# Designing a minibinder against a DUF2703 domain-containing protein

A tryptophan on a loop is the most distinctive residue of this site, its broad aromatic ring set among mostly smaller side chains. It belongs to the target, a bacterial DUF2703 domain-containing protein. The binder is a helical minibinder of 83 residues.

Target sequence: MKHKIELRYWKDCPSWPIAIERLKEIINELKSQGHEIELTLYEVRTDEEAEELRFPGSPTILVDGKDIDEEGARQNPVGLTCRVYNINGKILPVPPLEFIRERIISLLKGK

Starting binder sequence: SKKKRRRFLAILRRFEEDGGSLDEIREIIRALGRNAPELGLSDRAQFLVEIAEAAIENDKLDDEEIRELFAQVAALVRREFEQ

Predicted complex (target, then binder):
Amino acid sequence: MKHKIELRYWKDCPSWPIAIERLKEIINELKSQGHEIELTLYEVRTDEEAEELRFPGSPTILVDGKDIDEEGARQNPVGLTCRVYNINGKILPVPPLEFIRERIISLLKGK
Amino acid sequence: SKKKRRRFLAILRRFEEDGGSLDEIREIIRALGRNAPELGLSDRAQFLVEIAEAAIENDKLDDEEIRELFAQVAALVRREFEQ
Repeated sequence: MKHKIELRYWKDCPSWPIAIERLKEIINELKSQGHEIELTLYEVRTDEEAEELRFPGSPTILVDGKDIDEEGARQNPVGLTCRVYNINGKILPVPPLEFIRERIISLLKGK
Repeated sequence: SKKKRRRFLAILRRFEEDGGSLDEIREIIRALGRNAPELGLSDRAQFLVEIAEAAIENDKLDDEEIRELFAQVAALVRREFEQ
């Protein structure tokens, strides 16, 4: 089964290149395990676009349309903005590698 | 006020060029939080400032994480002040 992973970002937030690096590392691991994964990088450019997408800020990572941190997405404002992730009480500008890995693996199992 | 916006903008630009001590970064985040009503920040910028202030008070971040969070705050706030 082919899975789609999308990274949505706003270029003016400084943390999105780190998110891309982490995401590519995880995808390489999953492909080596036999998963079929398509990665899309999508730049959110305008306020109108952010509203249409309900964009909760950069970076956003979706697995088959589902946010890796759906609860956190709802707590960030919609718009051309930078997103924060609250992971075990740490408020971070980019999701940690292990958090991304665990959430992607869970979502690939249909959660 | 426009005068306060210019003062904060100058501070943020200086920190991006020279860096700064973590104590200075914490003080800037706190000052942005205290002055948010007068600065006229958008809801999204005010949210980021407030959550960053909570993060530094929570004291769970290491030095690099604090700098990364500050970079996001600075980028968004500068964008709004420069518009």

At the start, binder helix 3 lies against target residues including P77, V84 and I91, while helix 4 runs from the target's K90 past P93 and P14 to the tryptophan, W10. All structures here are models, and the effects on binding are computed estimates that no experiment has tested.

## R79Y

With R79Y, in binder helix 4, predicted binding is much stronger than for the starting design. The arginine forms a salt bridge with the target's D12, whereas the tyrosine rests against W10. Binder L76 also gains contact with target T81. Pairing aromatic rings plausibly buries enough nonpolar surface to outweigh the lost charge pair. R79Y is carried forward.

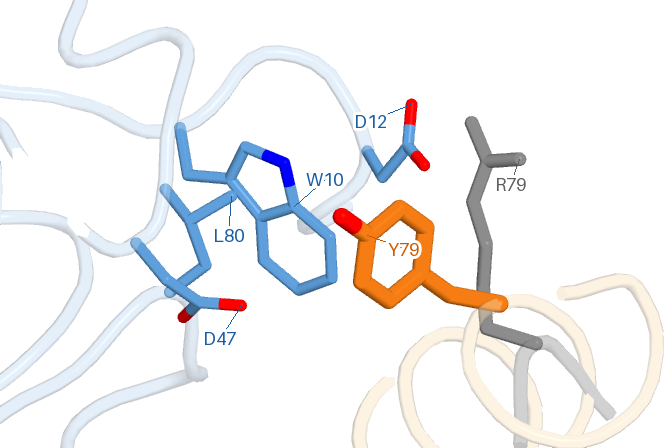
R79Y with target W10, D12, D47 and L80, showing the old side chain in gray, the new one in orange and target residues in blue. These views use one predicted model apiece and draw its polar contacts as dashes; some don't hold up in repeat predictions, and the text doesn't count them.

## F47M and E65A

Combining F47M in helix 3 with E65A in helix 4 gives a design that ranks far lower than the best design so far. Beforehand, F47 lies against target N76, P77 and V84, and E65 forms a salt bridge with target K90 and touches L92. Afterward, the binder cannot be placed reliably. Losing the ring, the charge or both may be responsible, and neither substitution is kept.

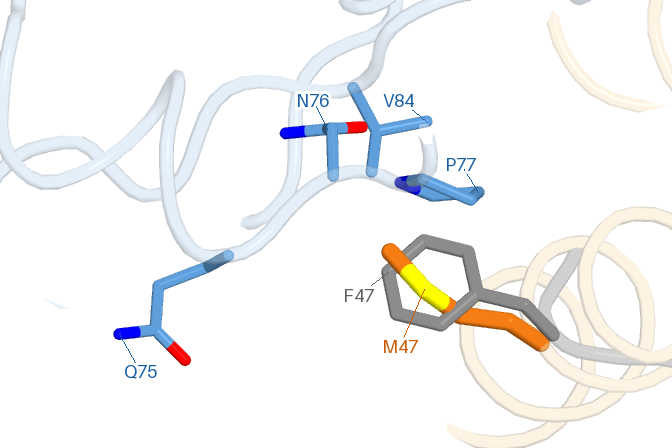
F47M with target Q75, N76, P77 and V84.

## D59Q

D59Q, in the loop between binder helices 3 and 4, is predicted to stabilize the complex. The aspartate has no consistent partner on the target. Glutamine reaches target K90 and I91 and hydrogen-bonds to the I91 backbone, probably helped by its extra length and an amide that can donate as well as accept. Binder E68 and L69 also meet target P93, and binder Q72 hydrogen-bonds to that proline's backbone. D59Q joins R79Y.

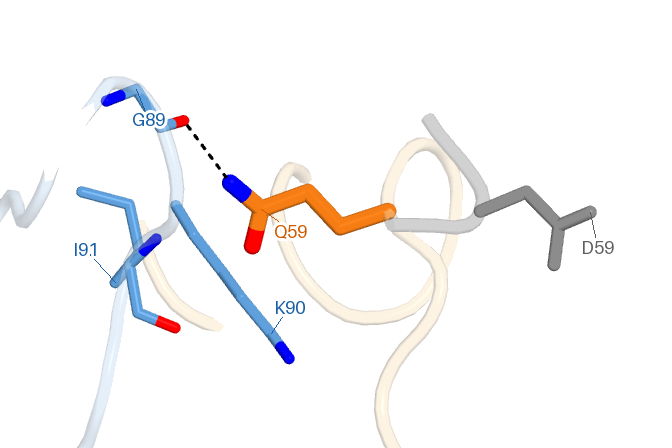
D59Q beside target G89, K90 and I91.

## L48W

Predicted binding is much weaker with L48W, in helix 3. Leucine only grazes target T81, C82 and V84. Tryptophan presses against C82, V84 and P93 and hydrogen-bonds to the C82 backbone, but binder L61, E65 and E68 lose their packing against target K90, L92 and P93, respectively. The large ring may pry the neighboring interface apart. L48 stays.

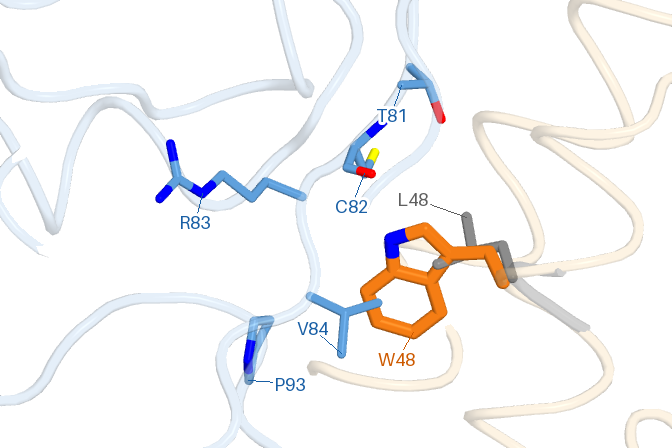
L48W with target T81, C82, R83, V84 and P93.

## F15H

F15H, in helix 1, leaves the ranking essentially unchanged. Neither side chain makes lasting contact with the target, which fits the outcome. The substitution is not adopted.

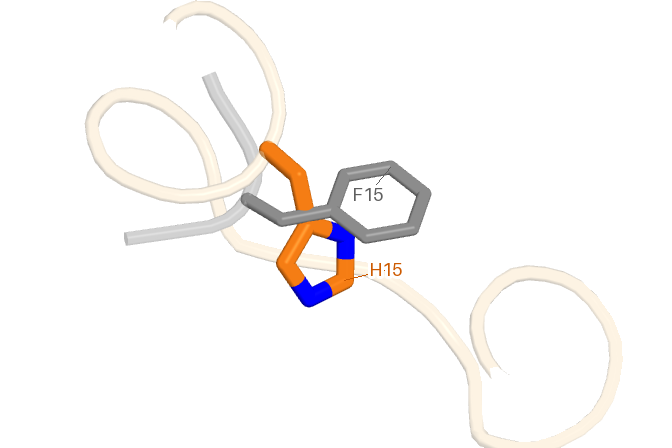
F15H, with no target residue near enough to draw.

## L48F

The L48F design ranks far lower than the best design so far. Phenylalanine turns leucine's light touch on target C82 and V84 into fuller contact. Despite some gains elsewhere, binder F47, I51 and Y79 lose contact with target N76, I91 and L80, respectively. Again, a ring here seems to shift how the binder sits, and it is dropped.

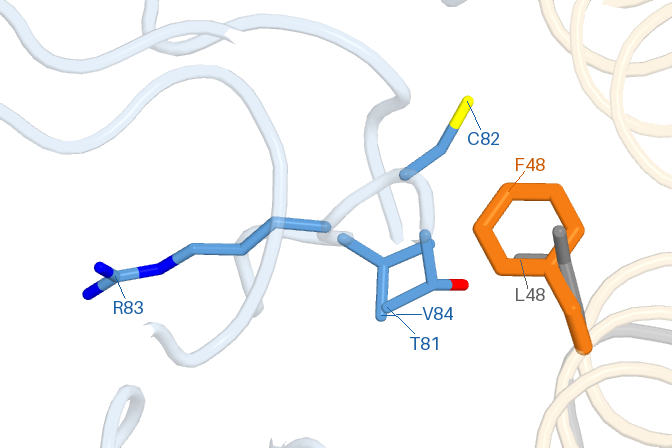
L48F with target T81, C82, R83 and V84.

## I51P

I51P, in helix 3, is predicted to destabilize the complex greatly. Isoleucine sits against the target's nonpolar V84 and I91, which proline scarcely reaches. The hydrogen bond from binder Q72 to target P93 disappears too. Proline lacks the backbone NH that a helix uses, so distortion may add to the lost packing. I51 is retained.

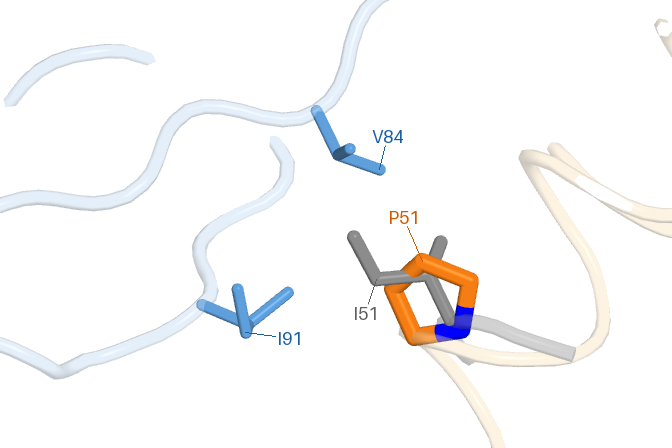
I51P facing target V84 and I91.

## L48N

With L48N, predicted binding is weaker. Asparagine replaces leucine's glancing contacts with a hydrogen bond to the target's C82 backbone. Meanwhile binder L69 parts from target P93, binder Q72 loses its hydrogen bond there, and binder L76 leaves target T81. The new polar bond apparently cannot repay these losses, so leucine remains.

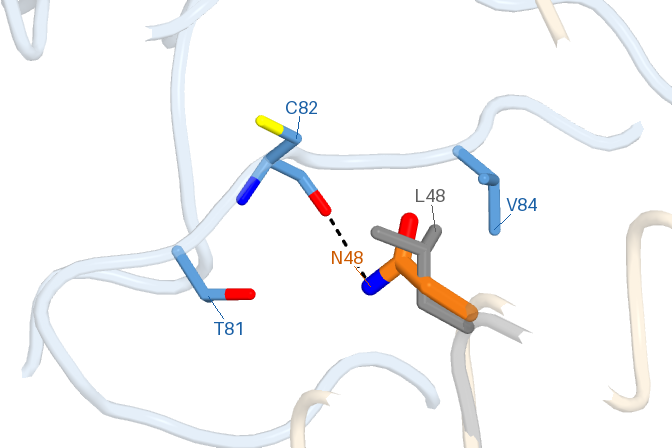
L48N with target T81, C82 and V84.

## Q72M

Q72M, in helix 4, ranks about level with the best design so far. Glutamine contacts target P14, C82 and P93 and hydrogen-bonds to S15 and the P93 backbone. Methionine instead lies against C82 and V84. Nonpolar burial may roughly offset the missing hydrogen bonds. Q72 is kept.

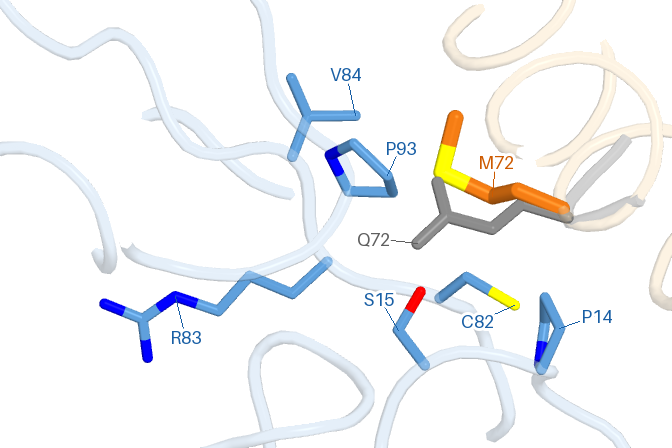
Q72M among target P14, S15, C82, V84 and P93.

## Q59H and A75L

Together, Q59H in the loop and A75L in helix 4 make predicted binding much weaker. Beforehand, Q59 engages target K90 and I91, while A75 just brushes target W10 and D12. The new design has no dependable modeled arrangement on the target. Histidine may break the hydrogen bond to I91, or leucine may crowd W10, but the effects cannot be separated. Both are discarded.

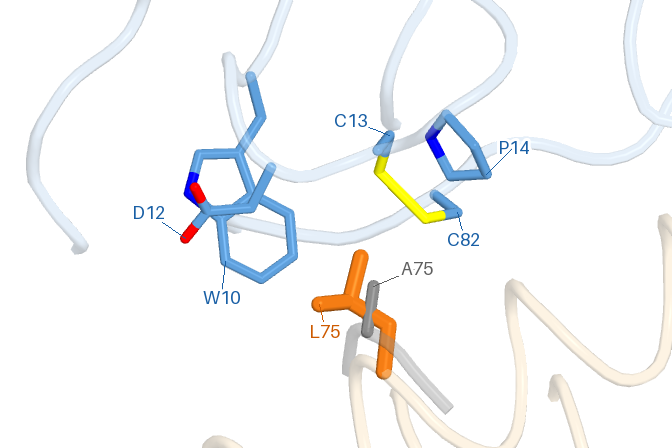
A75L with target W10, D12, C13, P14 and C82.

## I51L and A54K

The helix 3 substitutions I51L and A54K leave predicted binding about the same. Leucine keeps isoleucine's contacts with target V84 and I91, and lysine reaches I91 where alanine has no regular partner. Binder L48 settles onto target C82 and V84, but binder L69 and Q72 let go of target P93. The gains and losses may cancel, and the pair is not carried forward.

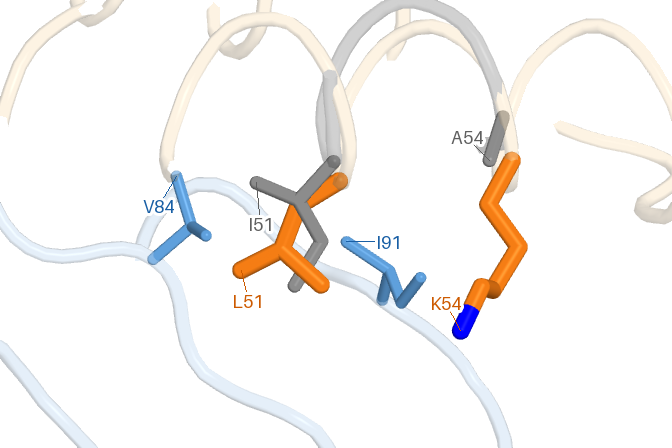
I51L and A54K with target V84 and I91.

## R44Q and E68L

The design with R44Q in helix 3 and E68L in helix 4 ranks higher. At binder position 44, glutamine gives up arginine's salt bridge to target D47 and hydrogen bond to the L80 backbone, keeping contact with P77 and adding T81. At position 68, glutamate touches only target P93, whereas leucine also covers P14 and S15. Binder Q72 loses its hydrogen bond to P93.

Leucine suits the nonpolar rings of prolines, which could explain the gain, although neither substitution is tested alone. Both enter the best design so far.

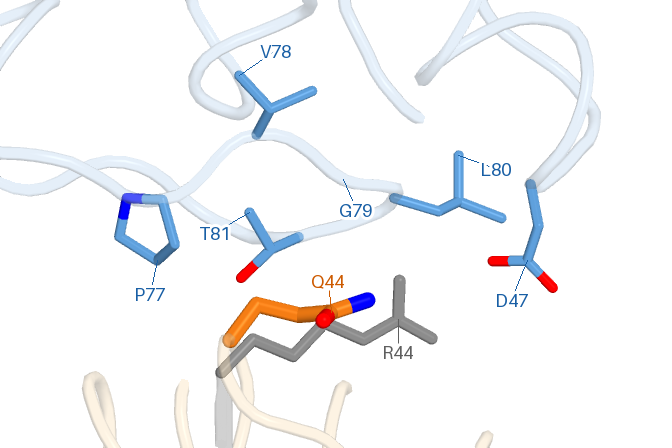
R44Q with target D47, P77, L80 and T81.

## K2D

K2D makes no appreciable difference to predicted binding. The charge reverses, but neither residue at this helix 1 position engages the target consistently. K2 stays.

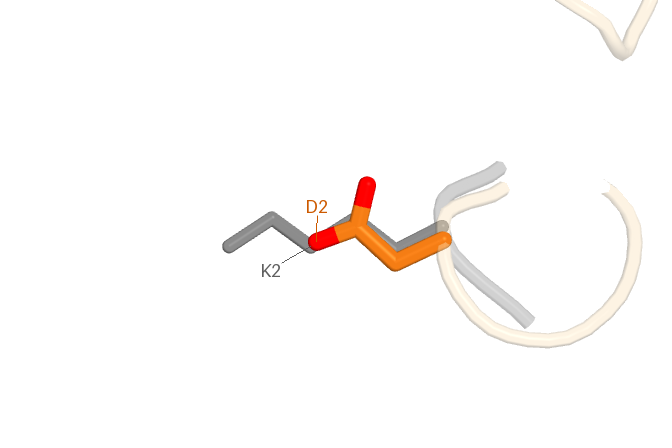
K2D, with no target residue close enough to show.

## Q59Y and L76E

Q59Y in the loop and L76E in helix 4 are jointly predicted to destabilize the complex severely. Tyrosine touches target G89 and I91 but lacks glutamine's K90 contact and hydrogen bond to the I91 backbone. Glutamate keeps leucine's contacts with target W10 and T81 and adds hydrogen bonds to T81 and the C82 backbone. The cost may lie in the lost loop bond, in stripping water from a charge beside W10, or in both. Neither is kept.

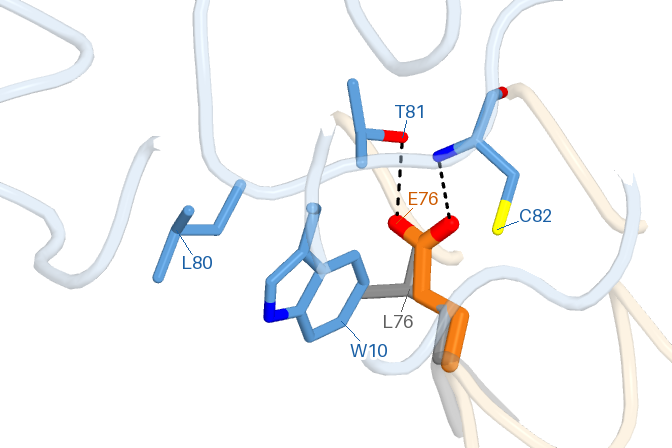
L76E with target W10, L80, T81 and C82.

## L48I

L48I ranks lower than the best design so far. Isoleucine meets target C82 more fully than leucine does, and binder Q44 and F47 gain contacts, but binder L69 and Y79 lose target P93 and L80, respectively. Since the two side chains are isomers, shape seems to matter here along with size and polarity. L48 is retained.

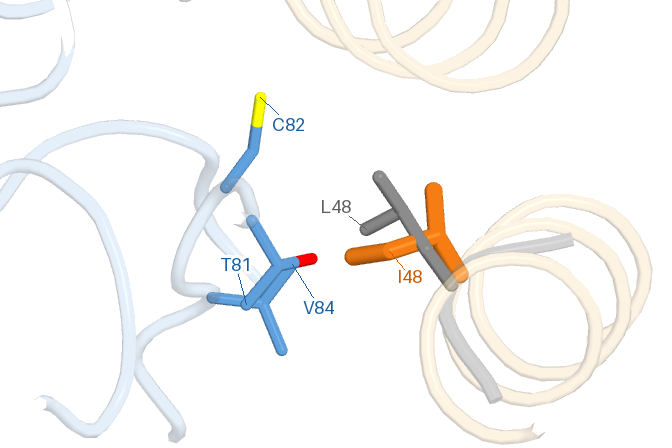
L48I with target T81, C82 and V84.

## Q46K

Predicted binding holds steady with Q46K. Although this position is in helix 3, neither glutamine nor lysine keeps contact with the target, and the substitution is left out.

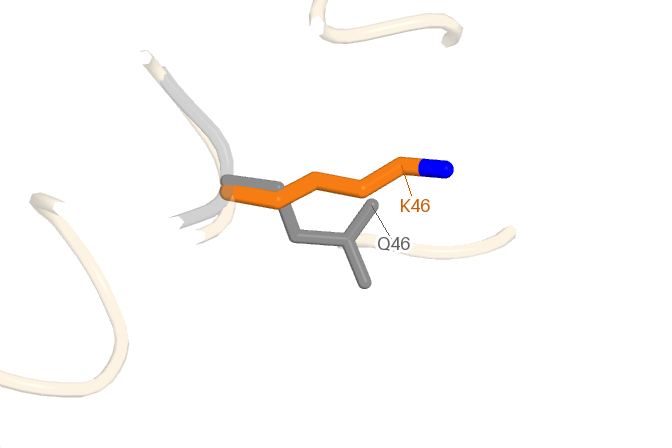
Q46K, with no target residue within drawing range.

## The final design: R44Q, D59Q, E68L and R79Y

The best design overall carries these four substitutions. It ranks far higher than the start, and its interface is modeled with confidence.

Final binder sequence: SKKKRRRFLAILRRFEEDGGSLDEIREIIRALGRNAPELGLSDQAQFLVEIAEAAIENQKLDDEEIRLLFAQVAALVRYEFEQ

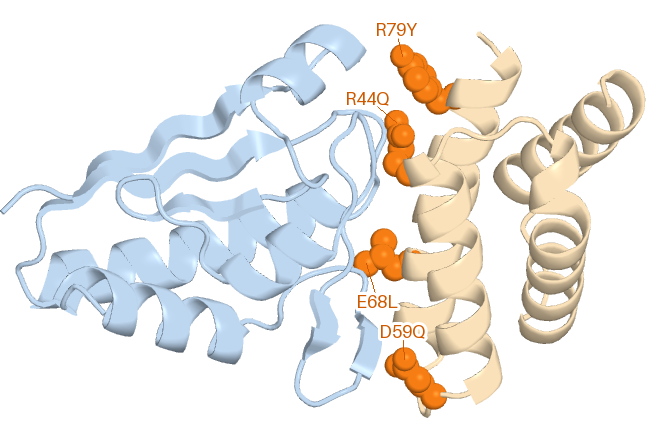
The final complex, with the target in pale blue, the binder in pale orange and side chains that differ from the start as orange spheres.

## What this target wants from a binder

Along binder helix 4, the predictions favor an aromatic side chain at position 79 against target W10, with the nonpolar L76 beside it. They also favor leucine at 68, over target P14 and P93, in combination with glutamine at 44 in helix 3. Position 72 accepts glutamine or methionine. In the binder's loop, they favor glutamine at 59, whose amide reaches the target's I91 backbone.

In helix 3, position 51 is best served by an aliphatic side chain against target V84 and I91, and position 48 by leucine, which outranks every replacement tried despite its light contact. The binder's aromatic F47 and its acidic E65, the partner of target K90, look worth preserving, though they are only tested together.

The predictions argue against proline at 51, aromatic rings at 48, and replacing Q59 alongside either a bulkier residue at 75 or a negative charge at 76. The substitutions tried away from the interface, at binder positions 2, 15 and 46, offer no predicted gain.